Engineer: A tyrosine on one of the target's helices stands out, met by both CDR2 and CDR3 of our nanobody. The target is a plasmid stabilization protein from Azospirillaceae.

Target sequence: MNYSVAPLVLDDLDEIYAYVEDIEDENGADVVIDDLYNAFAKISSSPGMGHRRQDLTDHDVFFWTALKRYAVVYRKTSPIAIVRVIPWRRMEPVLLTAAGGFRI

Starting nanobody: DVQLVESGGGVVQPGGSLRLSCVASGYAFKNDWFGWYRQAPGKEREKVAHIFPYMLARYADSAKGRFTISRDESKNTVYLQMNSLRPEDTAAYYCRARLINNSIDYWGQGTLVTVSS

Co-folded model of the target and the binder:
Amino acid sequence: MNYSVAPLVLDDLDEIYAYVEDIEDENGADVVIDDLYNAFAKISSSPGMGHRRQDLTDHDVFFWTALKRYAVVYRKTSPIAIVRVIPWRRMEPVLLTAAGGFRI
Amino acid sequence: DVQLVESGGGVVQPGGSLRLSCVASGYAFKNDWFGWYRQAPGKEREKVAHIFPYMLARYADSAKGRFTISRDESKNTVYLQMNSLRPEDTAAYYCRARLINNSIDYWGQGTLVTVSS
């Protein structure tokens, strides 16, 4: 199943990789990135699994939790568009509403 | 069965350039990632660069600004463009492919790069 990846996702993945490499090791970071790409494929094949979060954003996007800690944010377009990957613990109202909003 | 074959190594003067190639066979690569590693005599193997699906690349500090990893899916090939080479870049260079679904690594046999005057 095809999906597209927005440019900001690459920055998001780079930040996640660097963080996990620092607190674990290179192998831990490799595995996390593998699992995130597997989540993108899963979303692409079953896009109804995610939910809207209108308490977080007015954008037409859906949220899926990967690895129990990352919000994978996507649009139900054709192909499915992965637009952000953000750790839930870093999900702040400022990121989603005030400081330029949820950039896509 | 996956095979990786590196080529493009050689002897070059400091400040020179080389382009390494890694040809993959035995699979259609699209959702896998690749890396280049090197091992100098008497040292541990170290990561130089890797490229994730959808062309996200990361580099070791020693390679940033000088090396570029890229891939050509039509040729099932991954490249490492090495510019501004220094004597400390002398090493055997190895290609790595990681199959995301299986978390299985494949390694090439290596290609030798020697940077000396």

Analyst: That is the target's Y37, near its acidic D30 and D34. Numbering runs sequentially along each chain, without an antibody scheme. Every structure and change in binding here is computed, not measured.

Engineer: Swaps are in the binder, and each mutant faces the best design so far, the reference. In CDR2, do Y to F at position 54 and L to F at position 56 raise binding?

Analyst: They do, in the prediction, making this the reference. F54 loses a hydrogen bond to the target's Y3 backbone, but keeps Y3 and V5 and reaches Y37. Position 56 trades the target's L10 for L13, D14, Y17 and I33. Broader packing plausibly outweighs the lost bond, though neither swap is isolated.

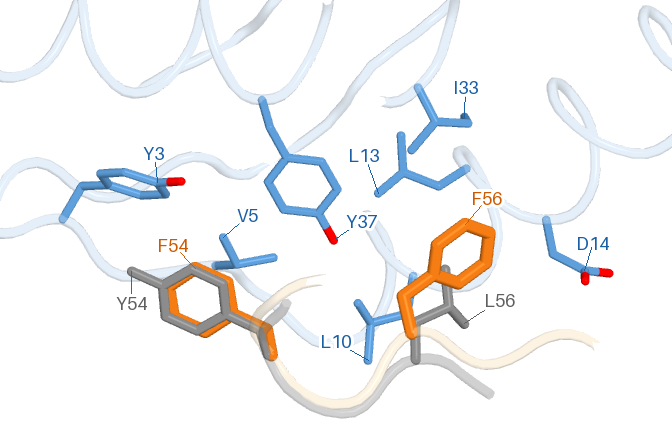
Y to F at 54 and L to F at 56 near target Y3, L13 and I33, with old side chains gray, new ones orange and target residues blue. Each close-up shows one of several predicted models, with close polar atoms joined by dashes; the text follows the consensus of the predictions, so the two can differ.

Engineer: Characterise the effect of F to I at position 52 with F to W at position 54.

Analyst: Unfavourable: predicted binding suffers badly, and no reliable pose emerges. F52 lay against the target's I33 and Y37. Branched isoleucine may cover them poorly, or tryptophan may crowd the space beside Y3.

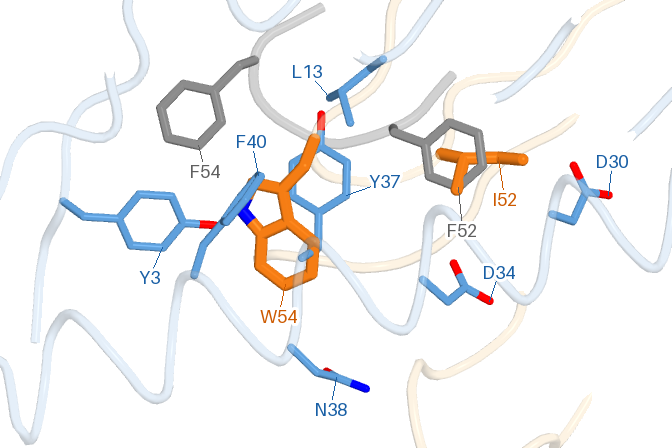
F to I at 52 and F to W at 54, overlaid on the reference pose near target Y3 and Y37.

Engineer: Do P to R at position 53 and M to N at position 55, also in CDR2, weaken binding?

Analyst: No, they greatly strengthen it in the model, and both carry forward. Yet R53 keeps proline's packing and backbone hydrogen bond with the target's Y37, and neither residue at 55 makes lasting contact. Elsewhere, the binder's R98 shifts from the target's D34 to D30 and N27. The swapped residues' own contacts don't explain the gain.

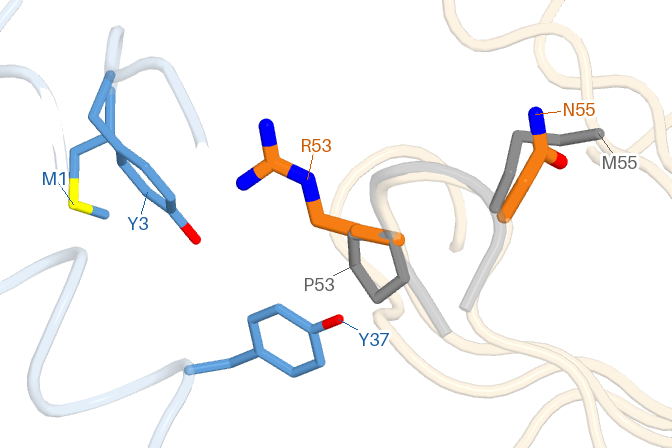
P to R at 53 and M to N at 55, with target M1, Y3 and Y37.

Engineer: Is binding preserved, improved or reduced by F to R at position 52, R to P at position 53 and, in CDR3, N to G at position 101?

Analyst: Improved, by prediction, so this becomes the reference. R52 still rests on the target's I33 and Y37, adding salt bridges to D30 and D34 and a hydrogen bond to D30's backbone. Arginine's greasy stem and charged tip seem suited to that mixed surface, though the credit is shared. P53 retains the hold on Y37, and position 101 only grazes the target.

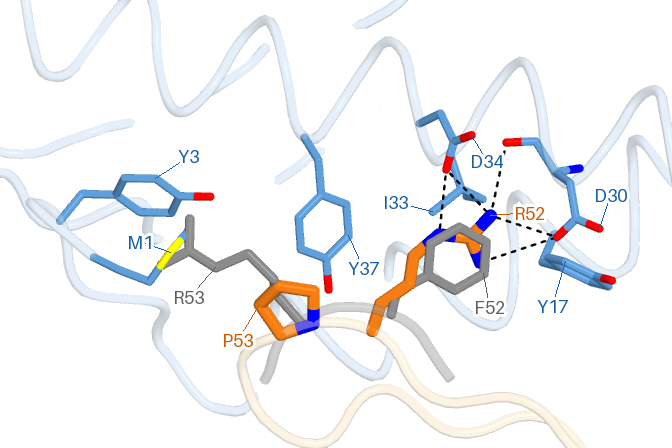
F to R at 52 and R to P at 53, with target D30, I33, D34 and Y37.

Engineer: Say we make F to A at position 54 and F to L at position 56. Gain, loss or no real change?

Analyst: A large predicted loss, with no trustworthy pose. F54 covered the target's M1, Y3 and V5, and F56 its L13, D14 and I33. Shrinking both probably leaves too little nonpolar surface buried.

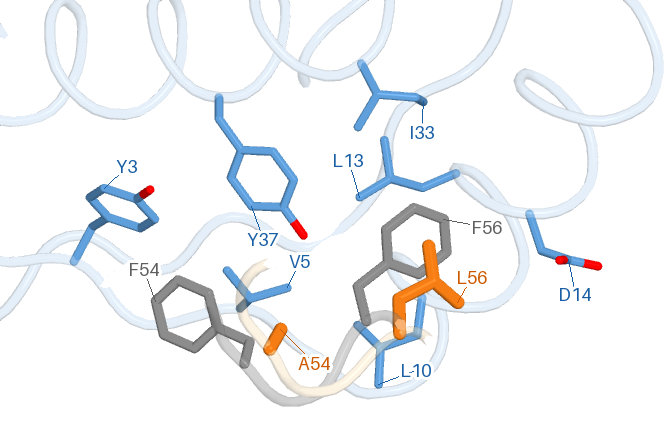
F to A at 54 and F to L at 56, with target Y3, V5, L13 and I33.

Engineer: Say whether P to F at position 53 with I to N at position 100, in CDR3, raises binding.

Analyst: It doesn't; predicted binding falls sharply and the pose becomes uncertain. Both original residues touched the target's Y37, and I100 also met D34. A rigid phenyl ring may not fit where flexible arginine did, or asparagine may be a poor partner for Y37.

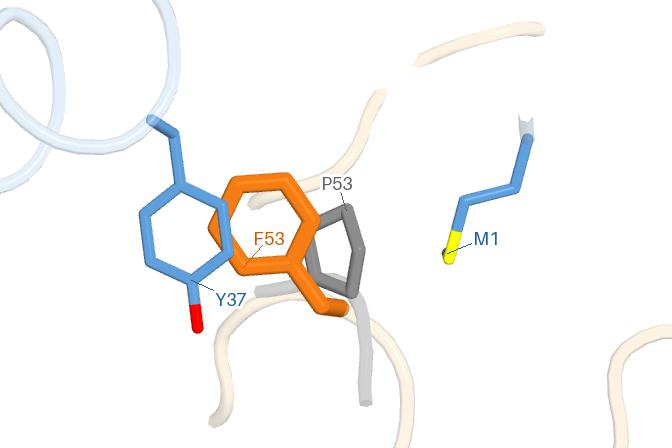
P to F at 53, with target M1 and Y37.

Engineer: What is the effect of W to Q at position 33, in CDR1, with R to D at position 52?

Analyst: Strongly unfavourable in the model, which finds no dependable pose. The binder's W33 only brushed the target's D30, whereas R52 paired with D30 and D34. Repulsion between aspartates is the likely trouble, though losing tryptophan could also unsettle the loops.

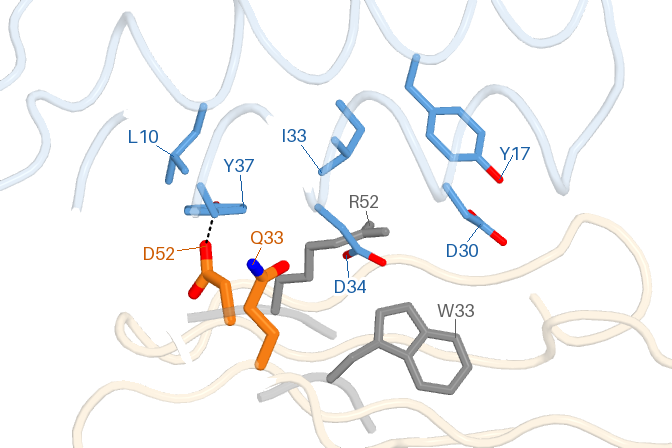
W to Q at 33 and R to D at 52, with target D30, D34 and Y37.

Engineer: Do F to L at position 54 and R to V at position 58, in CDR2, weaken binding?

Analyst: Yes, the predicted drop is large. L54 touches the target's V5 but no longer M1 or Y3. V58 stays against Y17 but cannot form arginine's salt bridges to D14 and E21. The binder's framework K47 also loses its bridge to D30. Both packing and charge pairing suffer.

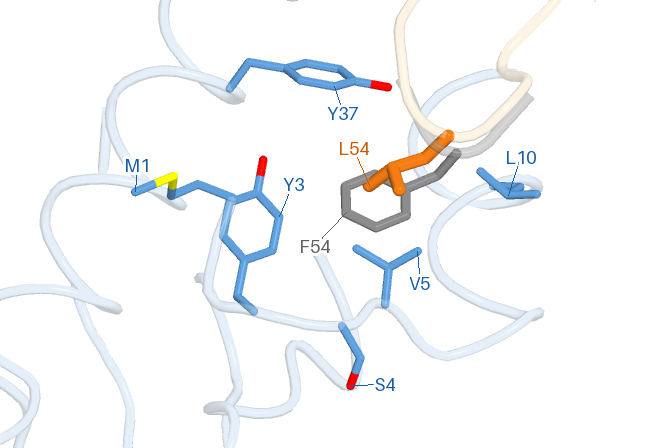
F to L at 54, with target M1, Y3 and V5.

Engineer: Is binding preserved, improved or reduced by F to L at position 54 with F to R at position 56?

Analyst: Greatly reduced, the prediction says, without a credible pose. Leucine again offers less surface, while arginine puts a charge where a ring met the target's L13 and I33. Having D14 nearby apparently doesn't compensate.

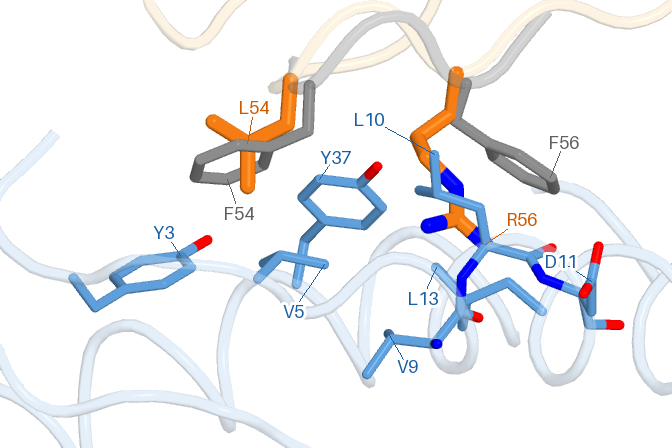
F to L at 54 and F to R at 56, overlaid on the reference pose near target V5, L10 and L13.

Engineer: Suppose R to W at position 52, N to G at position 55 and I to L at position 100. Gain, loss or no real change?

Analyst: A predicted loss. W52 covers the target's D30, I33 and Y37 and hydrogen-bonds to D34, but forms no salt bridges. L100 keeps Y37 and loses D34, and the binder's R58 lets go of E21. G55 makes no lasting contact, though it may loosen the loop. No single cause stands out.

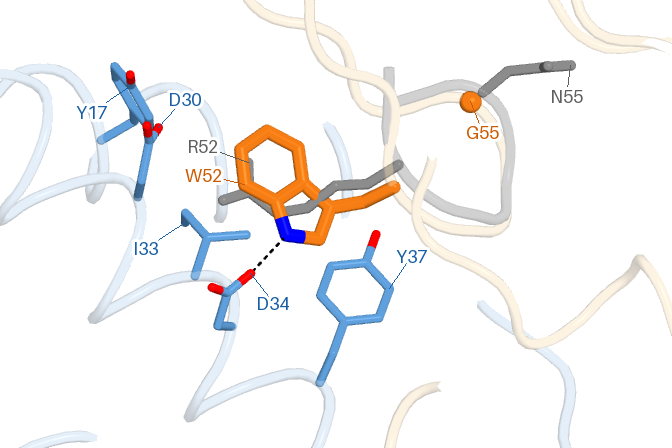
R to W at 52 and N to G at 55, with target D30, D34 and Y37.

Engineer: Do H to Y at position 50 in CDR2, R to W at position 52 and I to H at position 100 raise binding?

Analyst: They don't; predicted binding is about flat, and the reference stays. Y50 loses histidine's contact with the target's Y17, which the binder's F56 now touches, and H100 comes away from D34 and Y37. W52 sits as in the previous mutant. The contacts don't explain why these losses cost so little, but arginine at 52 and isoleucine at 100 appear replaceable in some combinations.

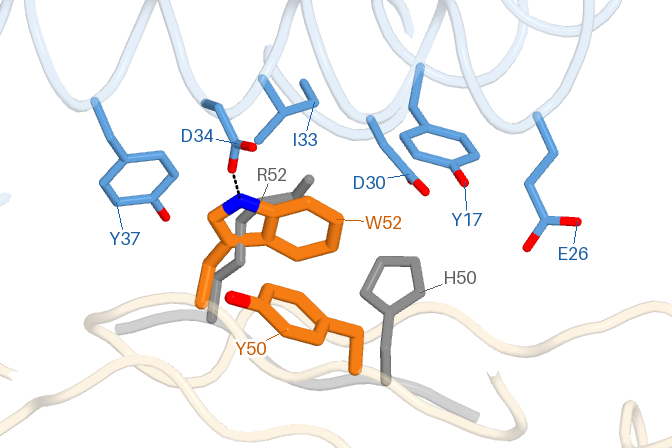
H to Y at 50 and R to W at 52, with target Y17, D34 and Y37.

Engineer: Characterise F to H at position 56 with R to F at position 98, in CDR3.

Analyst: Unfavourable: modelled binding suffers. H56 hydrogen-bonds to the target's D14 and the L10 backbone, and touches L10 and L13, but leaves I33. F98 merely leans on D34, where arginine formed a salt bridge. The new hydrogen bonds seem not to repay the lost packing and charge.

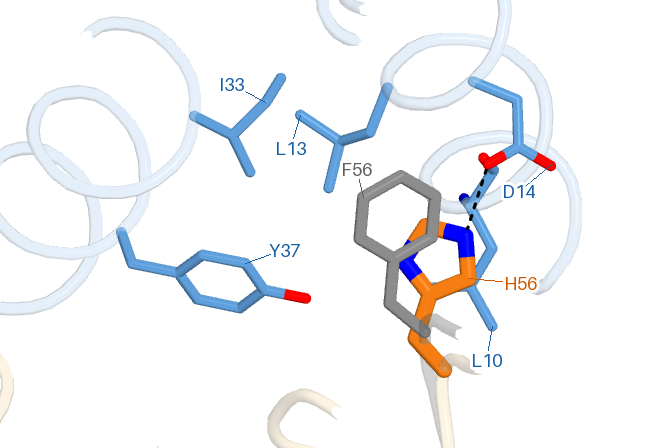
F to H at 56, with target L10, L13, D14 and I33.

Engineer: Do F to Y at position 54 and I to K at position 100 weaken binding?

Analyst: Yes, they are predicted to. Y54 keeps the target's M1, Y3 and V5 and restores the hydrogen bond to Y3's backbone. K100 loses isoleucine's packing on D34 and Y37 and finds no salt bridge. Either swap could be responsible, since burying a hydroxyl has a cost too.

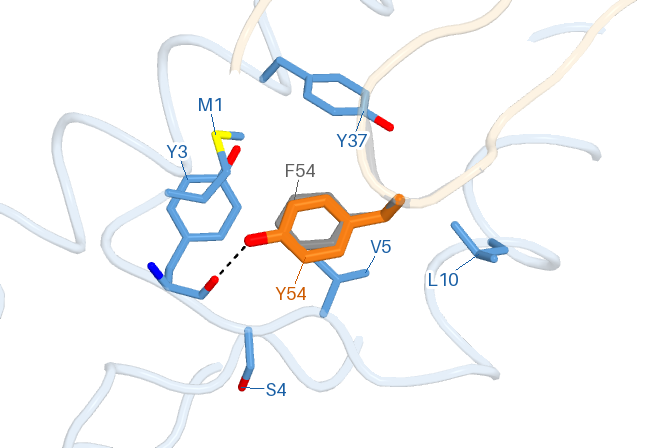
F to Y at 54, with target M1, Y3 and V5.

Engineer: Is binding preserved, improved or reduced following R to H at position 52 and R to M at position 58?

Analyst: Reduced by a wide margin in the model. H52 stays on the target's I33 and Y37, and M58 on Y17, but their salt bridges to D30, D34, D14 and E21 vanish. Packing alone seems insufficient with both charges gone.

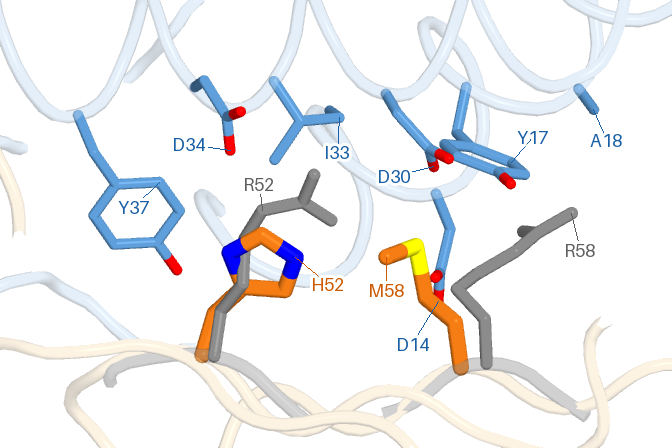
R to H at 52 and R to M at 58, with target D14, Y17, D30 and D34.

Engineer: Say we make F to D at position 54 and F to W at position 56. Gain, loss or no real change?

Analyst: A heavy predicted loss, leaving no convincing pose. Aspartate brings negative charge to the target's nonpolar M1, Y3 and V5, and tryptophan may be too bulky between L13 and I33.

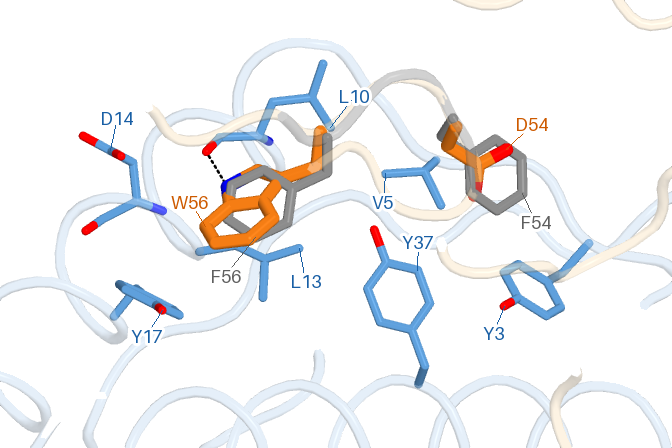
F to D at 54 and F to W at 56, overlaid on the reference pose near target Y3, V5 and L13.

Engineer: Say whether N to S at position 102 and D to S at position 105, in CDR3, raise binding.

Analyst: They do, as computed, and both are kept. Neither position makes lasting contact before or after, so contacts don't explain it. Removing a negative charge may help against this acidic target, or the loop may settle differently.

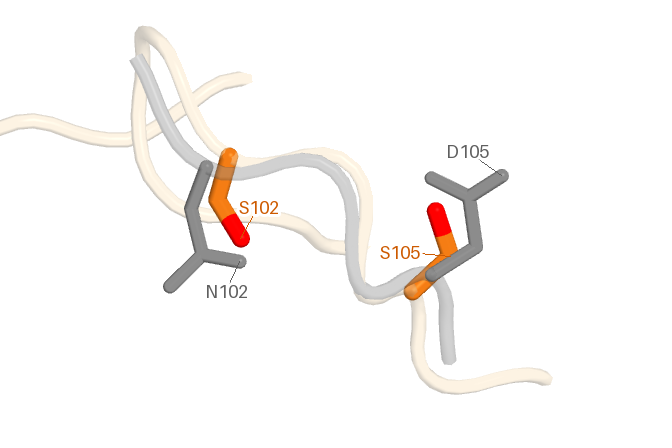
N to S at 102 and D to S at 105, with no target residue close enough to draw.

Engineer: Which design comes out best overall?

Analyst: That last mutant, with a confidently modelled interface and far better predicted binding than the start: DVQLVESGGGVVQPGGSLRLSCVASGYAFKNDWFGWYRQAPGKEREKVAHIRPFNFARYADSAKGRFTISRDESKNTVYLQMNSLRPEDTAAYYCRARLIGSSISYWGQGTLVTVSS

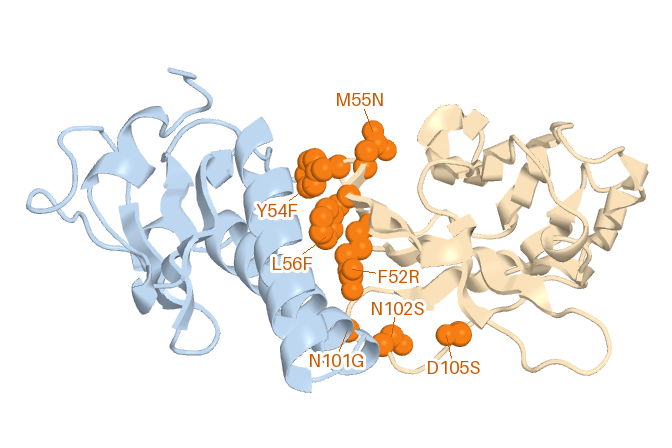
The final complex, target pale blue and binder pale orange, with side chains changed from the start as orange spheres.

Engineer: What does this target want from a binder?

Analyst: The predictions favor nonpolar rings beside positive charges, mostly in CDR2. Phenylalanine at 54 covers the target's M1, Y3, S4 and V5, and phenylalanine at 56 meets L13, D14 and I33. Arginine at 52 pairs with D30 and D34, although tryptophan can be tolerated. The binder's R58 pairs with D14 and E21, R98 with D34, and K47 with E26 and D30. Around the target's Y37, the model favors I100 and proline or arginine at 53.

The predictions argue against shrinking, enlarging or charging the rings at 54 and 56, putting an acid at 52, and removing the charge at 58. Since the swaps always come in groups, each of these preferences remains an inference.